Designing a minibinder against Streptomyces chorismate mutase

The target is a chorismate mutase from Streptomyces, an enzyme of aromatic amino acid biosynthesis. The site is mostly helical, with adjoining loops, and mixes hydrophobic and charged side chains.

Target sequence: MQQTESTAPADVSALRADLDVVDAEIRALVERRRELSREIQRIRQSAGGTRTDLAREMSVISPYAEVYGRQGTAIAMALLEICRGTGAAAR

Starting binder, 91 residues: MSRKEVMKKLKKLIKKADKKAKKYGKKLPPASPEYLGIAAIELAKKKIEDGDDDFSKSDVETIRDSMRILKKAGVDLSEDIKEIEELIKEL

All structures here are computed, and outcomes reflect predictions, not measured affinities.

Initially, the binder's second helix lies along target Leu54, Met58, Ile61 and Met77, and its third helix also meets target Leu54. Each trial mutates the template, meaning the best design so far, and is compared with it. Residues belong to the binder unless marked as the target's.

Trial 1. What does Ala39Val/Asp59Arg/Ile63Tyr do to the starting design? Result: The combination is predicted to be deleterious, and the template stays. Originally, Ala39 in the second helix touches target Ile61, while Asp59 and Ile63 in the third meet target Leu54, Asp59 hydrogen bonding to its backbone. All three replacements are larger and might crowd the interface, but the variant cannot be placed reliably, so its contacts are unknown.

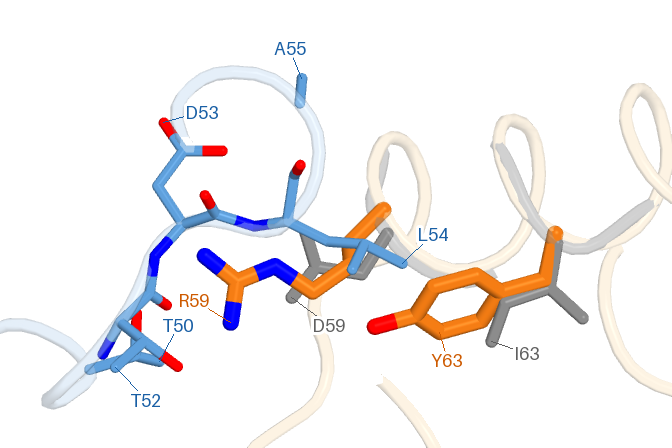
Asp59Arg and Ile63Tyr overlaid on the earlier pose near target Thr52, Asp53 and Leu54, with old side chains gray, new ones orange and target residues blue. The close-ups each come from a single predicted structure, whose polar contacts are dashed; some don't hold up in repeat predictions, and the text doesn't count them.

Trial 2. How does the loop mutation Pro30Asp fare? Result: It is predicted to be neutral and is not kept. Proline and aspartate both form a backbone-to-backbone hydrogen bond with target Arg70. Such a bond needs no particular side chain, which may explain the tolerance.

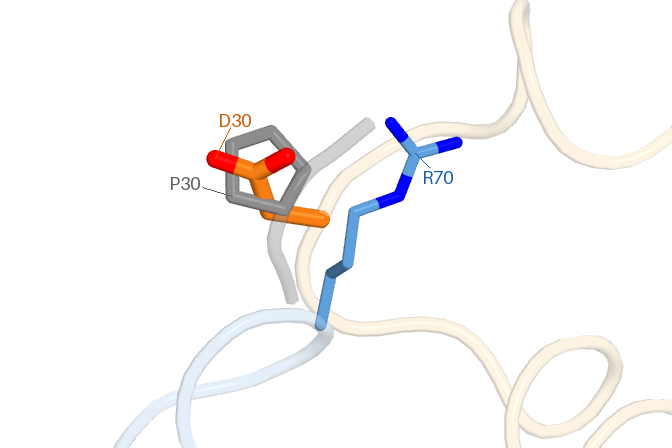
Pro30Asp beside target Arg70.

Trial 3. What follows from Leu28Phe, in the same loop? Result: The modelled interaction gets stronger, and this variant becomes the template. Neither side chain holds a steady contact with the target, but the surroundings shift. Pro30 trades its hydrogen bond to target Arg70 for contact with target Gly69, and Ala31 settles against target Ala65 and Glu66. Leu36 leaves target Met58, and Asp52 packs less against target Arg51. The ring may act indirectly, by reshaping the loop.

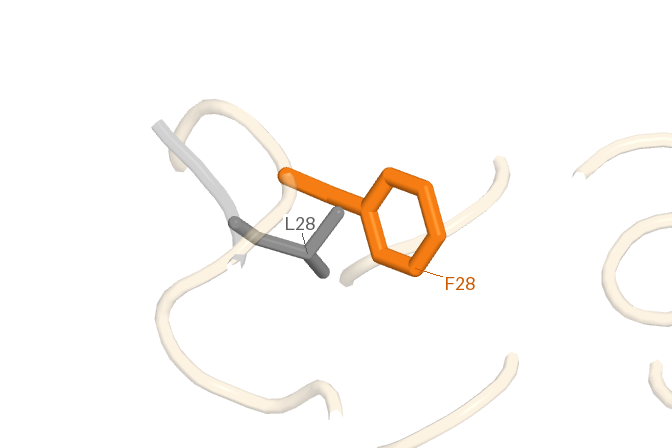
Leu28Phe with the old binder overlaid on the new pose and no target residue near enough to draw.

Trial 4. What is the effect of Ala40Phe/Glu42Lys/Lys47Arg in the second helix? Result: The variant is expected to be a much weaker binder and is set aside. Positions 40 and 42 still touch target Met58 and Met77, respectively. Arg47 keeps the lysine's hydrogen bond to target Thr52 and also bonds to its backbone, but loses contact with target Arg84. Elsewhere, Leu43 leaves target Ile61 and Thr62 leaves target Leu54, while Phe55 gains target Leu54. Added bulk at 40 or charge reversal at 42 could be responsible, but neither is tested alone.

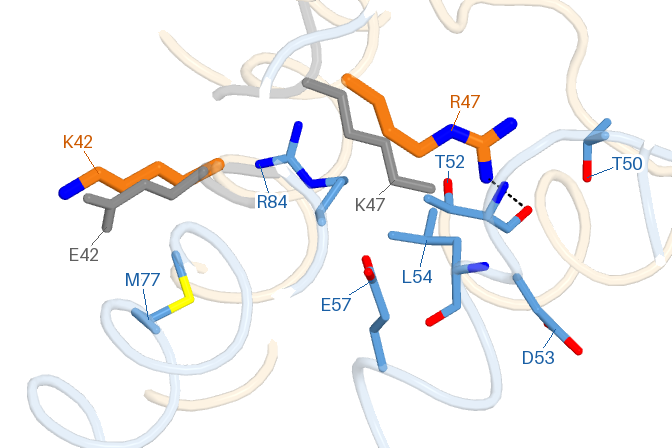
Lys47Arg and Glu42Lys with target Thr52, Glu57, Met77 and Arg84.

Trial 5. How does Gly25Tyr in the first helix affect the design? Result: It is predicted to be beneficial and joins Phe28 in the template. Glycine only grazes target Arg70, whereas tyrosine rests against it, a pairing that suits an aromatic ring and arginine's flat, charged end. Tyr35 also gains a hydrogen bond to target Thr73, although Ala31 leaves target Ala65. Tyrosine may additionally steady the helix, which glycine does poorly.

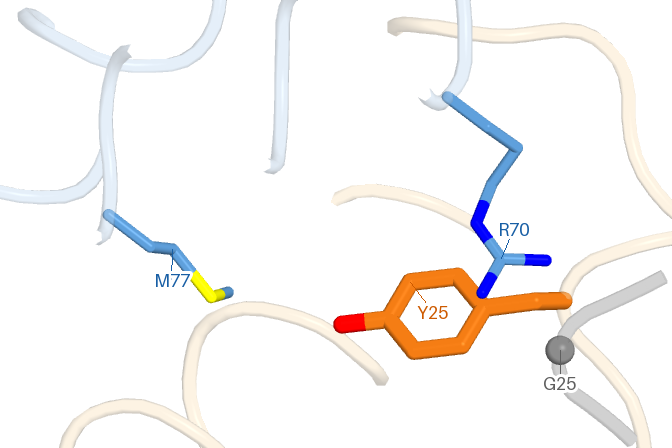
Gly25Tyr near target Arg70 and Met77.

Trial 6. What happens with Glu42Asp/Lys46Arg/Lys47His in the second helix? Result: The variant is expected to be a stronger binder, and all three mutations enter the template. Asp42 stays against target Met77, as glutamate did. Arg46 retains the lysine's contact with that methionine and adds a salt bridge to target Glu81. His47 still touches target Arg84 and now rests on target Thr52, with its hydrogen bond moving from that threonine to target Glu57. Lys26 takes over from Tyr25 against target Arg70, and Leu36 regains target Met58, while Leu43 loses target Ile61. Better pairing with the target's glutamates is a plausible cause, though no single mutation can be credited.

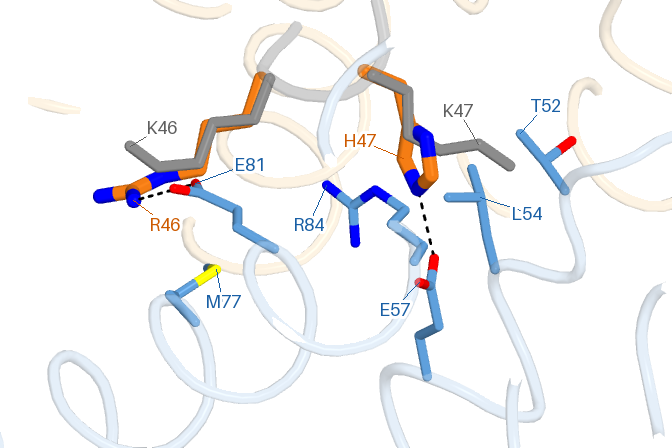
Lys47His and Lys46Arg with target Thr52, Glu57, Met77, Glu81 and Arg84.

Trial 7. What does Asp59Leu do in the third helix? Result: The modelled interaction gets much weaker, so aspartate stays. Despite lying near the like charge of target Asp53, Asp59 hydrogen bonds to target Thr52 and to the backbone of target Leu54. Leucine still touches target Thr52 and Leu54 but cannot make these bonds, and Phe55 also loses target Leu54. The polar anchoring appears to be worth more than relief from the repulsion.

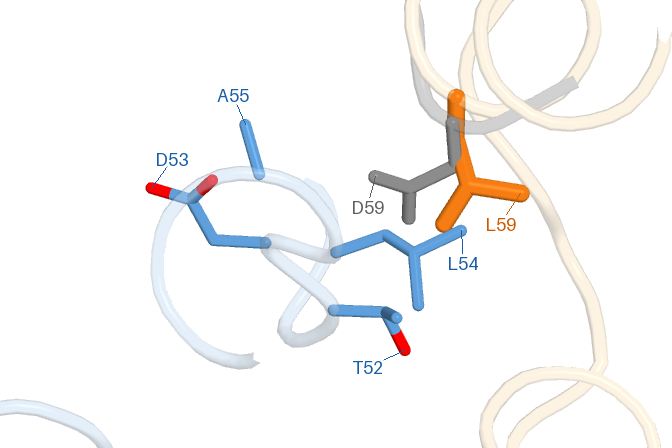
Asp59Leu beside target Thr52, Asp53, Leu54 and Ala55.

Trial 8. How does Asp50Ala in the second helix compare with the template? Result: The mutation is predicted to be neutral and is not adopted. Asp50 forms a salt bridge with target Arg84 but also sits close to the negative charge of target Glu81. Alanine makes no lasting contact, so the lost attraction and lost repulsion may roughly cancel.

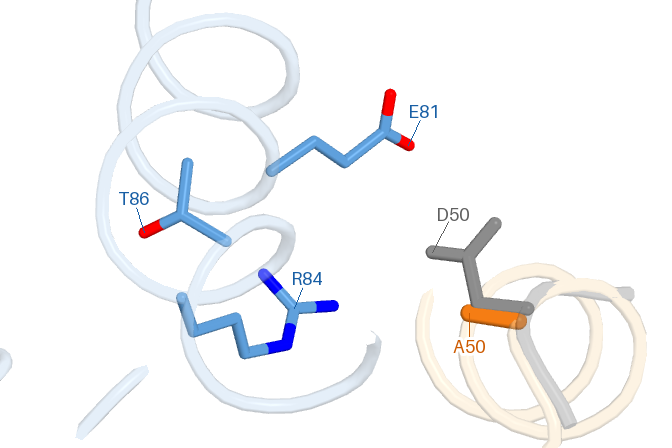
Asp50Ala near target Glu81, Arg84 and Thr86.

Trial 9. What comes of Lys26His/Ala44Trp/Phe55Tyr? Result: Together they are predicted to be deleterious, and none is kept. In the first helix, His26 hydrogen bonds to target Arg70, which lysine simply lay against. In the second, Trp44 presses on target Leu54, which alanine only brushed. Loop residue 55 gives up that leucine and, as tyrosine, just grazes target Thr50. Leu36 and Leu43 both lose target Met58. The large tryptophan may disturb the hydrophobic fit, but its effect is not isolated.

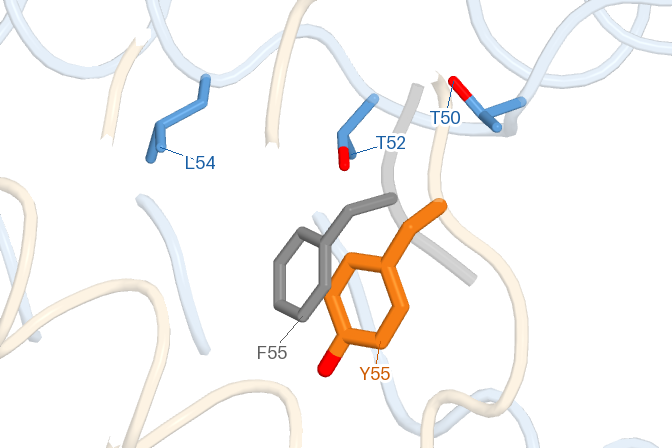
Phe55Tyr with target Thr50, Thr52 and Leu54.

Trial 10. What is the outcome of Ala39Arg in the second helix? Result: This variant is expected to be a weaker binder, and alanine is retained. Ala39 lies in light contact with target Met58 and Met77, whereas arginine reaches to target Thr73. Asp42 loses target Met77, Lys26 loses target Arg70, and Leu43 exchanges target Leu54 for target Ile61. A long, charged side chain probably fits poorly in this hydrophobic spot.

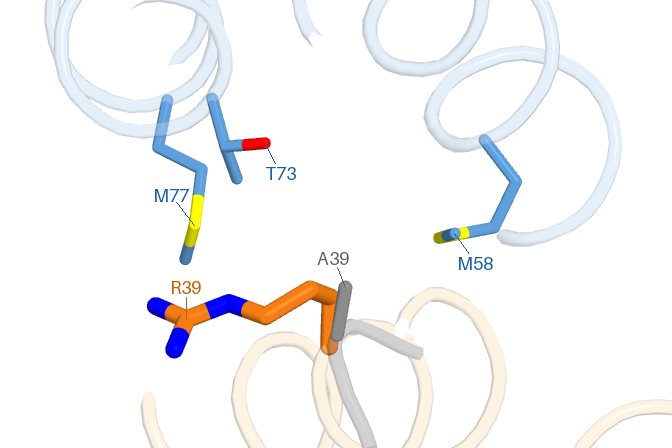
Ala39Arg among target Met58, Thr73 and Met77.

Trial 11. How does the design respond to Arg3Lys in the first helix? Result: The modelled interaction is essentially unchanged, as is the template. Arginine only skims target Thr50, and lysine makes no persistent contact, although the binder's Asp54 now meets that threonine. A swap that preserves charge at the edge of the interface would be expected to matter little.

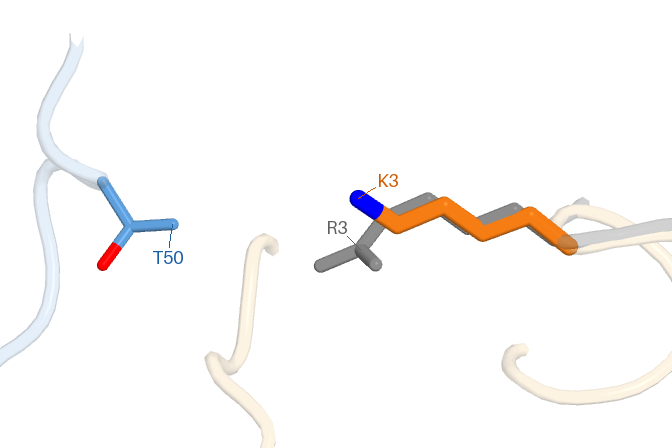
Arg3Lys near target Thr50.

Trial 12. What does Ile63Val do in the third helix? Result: It is predicted to be neutral, and isoleucine stays. Ile63 sits against target Leu54, which the shorter valine hardly reaches. Leu43 meanwhile regains target Ile61. Either that compensates, or close contact from position 63 contributes little.

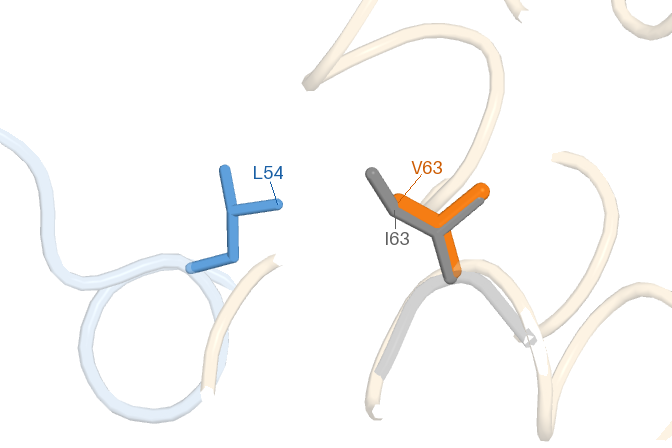
Ile63Val beside target Leu54.

Trial 13. What follows from Tyr35Gly in the second helix? Result: The variant is expected to bind about as well as the template and is not carried forward. Tyr35 lies against target Arg70 and Thr73 and hydrogen bonds to the threonine, all of which glycine gives up. However, Tyr25 returns to target Arg70, and Lys26 gains a hydrogen bond to it involving the backbone. These neighbors may cover for the missing ring.

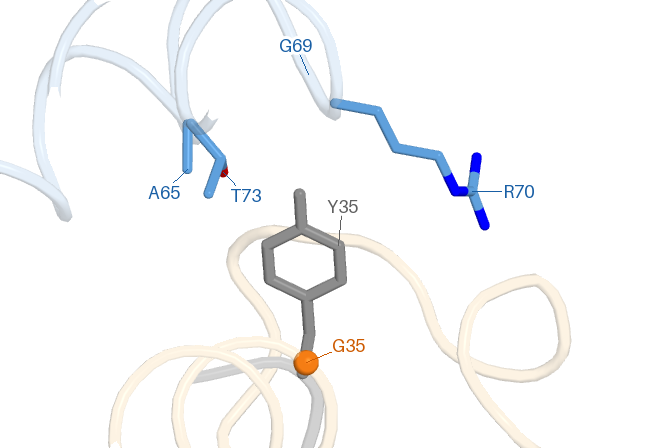
Tyr35Gly with target Ala65, Gly69, Arg70 and Thr73.

Trial 14. How does the loop mutation Phe28Pro fare? Result: It is predicted to be strongly deleterious, so phenylalanine remains. Phe28 has no steady target contact, and proline only brushes target Arg70. Yet Lys26 loses that arginine, Tyr35 loses its hydrogen bond to target Thr73, and Leu43 leaves target Met58. Together with Leu28Phe, this suggests that a large ring here supports the binder's shape in a way that leucine and the backbone-constraining proline do not.

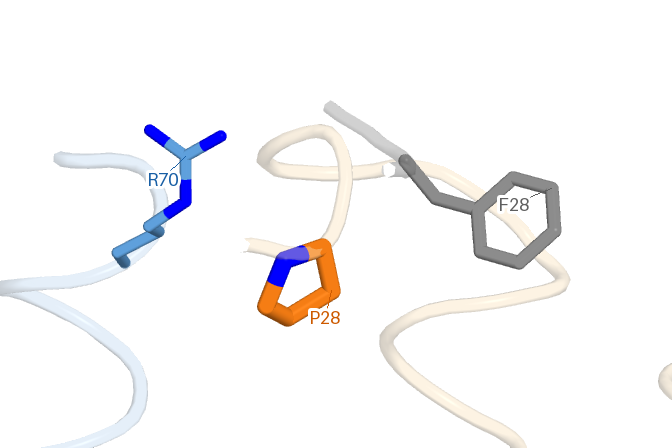
Phe28Pro near target Arg70, with the old binder overlaid on the new pose.

Trial 15. What is the effect of His47Tyr in the second helix? Result: The modelled interaction stays about the same, and histidine is kept. Tyrosine preserves the contacts with target Thr52 and Arg84 and the hydrogen bond to target Glu57, while adding packing against target Leu54 and Glu57. Other contacts come and go, with Ala40 gaining target Leu54 and Leu36 losing target Met58. Either ring, each able to hydrogen bond, seems to serve.

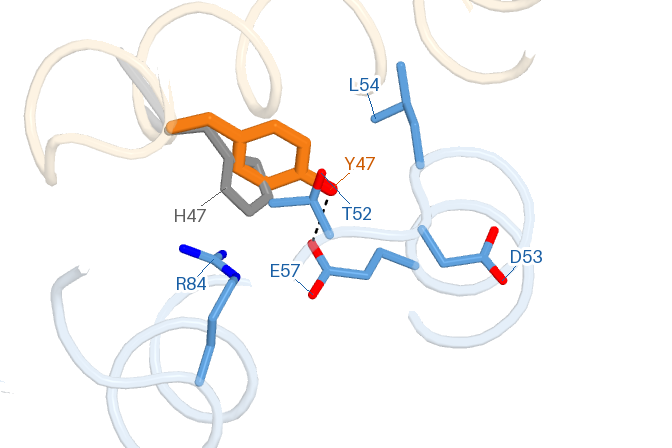
His47Tyr with target Thr52, Leu54, Glu57 and Arg84.

Trial 16. What happens with Lys27Ile in the first helix? Result: It is predicted to be neutral and is not retained. Neither residue engages the target consistently, which probably explains why losing the charge matters little. Ala39 moves against target Met58, while Lys26 leaves target Arg70.

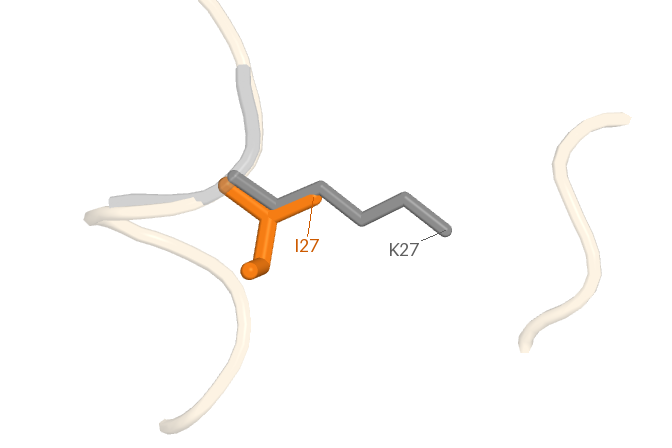
Lys27Ile, with no target residue close enough to show.

Trial 17. How does Ala40Asn/Arg46Ser/Ser56Asn compare with the template? Result: The modelled interaction gets weaker, and the template stands. In the second helix, Asn40 keeps alanine's contact with target Met58 but brings a polar group to a hydrophobic partner. Ser46 hydrogen bonds to target Arg84, giving up arginine's contact with target Met77 and its salt bridge to target Glu81. Loop residue 56 grazes target Thr50 and Thr52 either way. The changes at 40 and 46 are the likelier causes, though they cannot be separated.

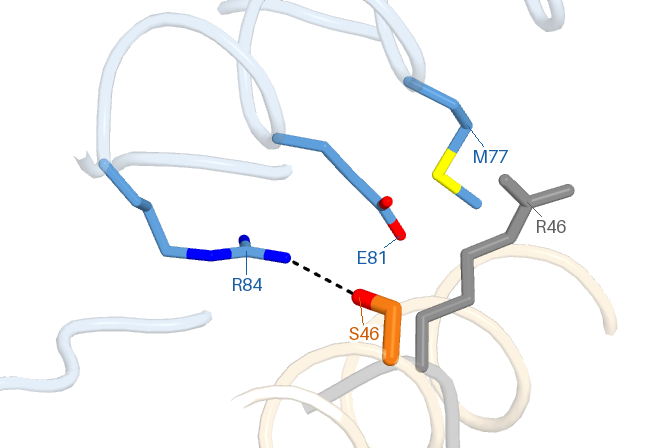
Arg46Ser with target Met77, Glu81 and Arg84.

Trial 18. What does Asp59Trp do in the third helix? Result: The variant is expected to be a far weaker binder and is discarded. Tryptophan touches only target Leu54, losing aspartate's hydrogen bonds to that residue's backbone and to target Thr52. Leu36 also leaves target Met58. As with leucine, a hydrophobic side chain seems unable to replace the polar anchor.

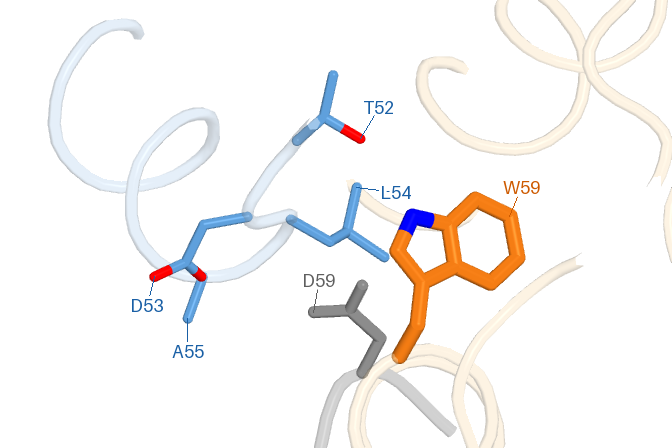
Asp59Trp beside target Thr52, Asp53, Leu54 and Ala55.

The best design is the template from trial 6, carrying Gly25Tyr/Leu28Phe/Glu42Asp/Lys46Arg/Lys47His. It is expected to be a much stronger binder than the starting design, and its interface is predicted with confidence.

Final sequence: MSRKEVMKKLKKLIKKADKKAKKYYKKFPPASPEYLGIAAIDLAKRHIEDGDDDFSKSDVETIRDSMRILKKAGVDLSEDIKEIEELIKEL

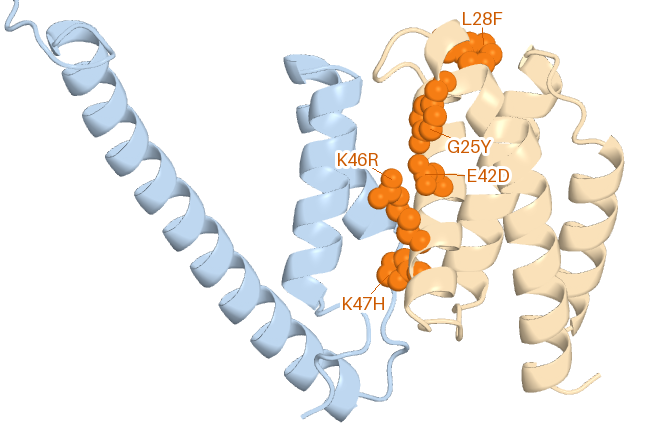
The whole final complex, with the target pale blue, the binder pale orange and side chains that differ from the start as orange spheres.

What does this target want from a binder? The predictions favor a hydrophobic center, with Leu36, Ala40 and Leu43 against target Met58, Leu43 also reaching target Met77, and Leu43, Phe55 and Ile63 around target Leu54. Around it they favor well-placed polar groups. The clearest is Asp59, which hydrogen bonds to target Thr52 and the backbone of target Leu54. Arg46 pairs with target Glu81, and histidine or tyrosine at 47 bonds to target Glu57, although the benefit of Arg46 and His47 is seen only jointly with Asp42. Toward target Arg70, the predictions favor tyrosine over glycine at 25, and phenylalanine at 28, which appears to work indirectly.

Positions 3, 27, 30, 35, 50 and 63 tolerate the single mutations tried. The predictions argue against hydrophobic replacements for Asp59, proline at 28 and arginine at 39. Less certainly, since the evidence comes from combined mutations, they also discourage enlarging the alanines at 40 and 44.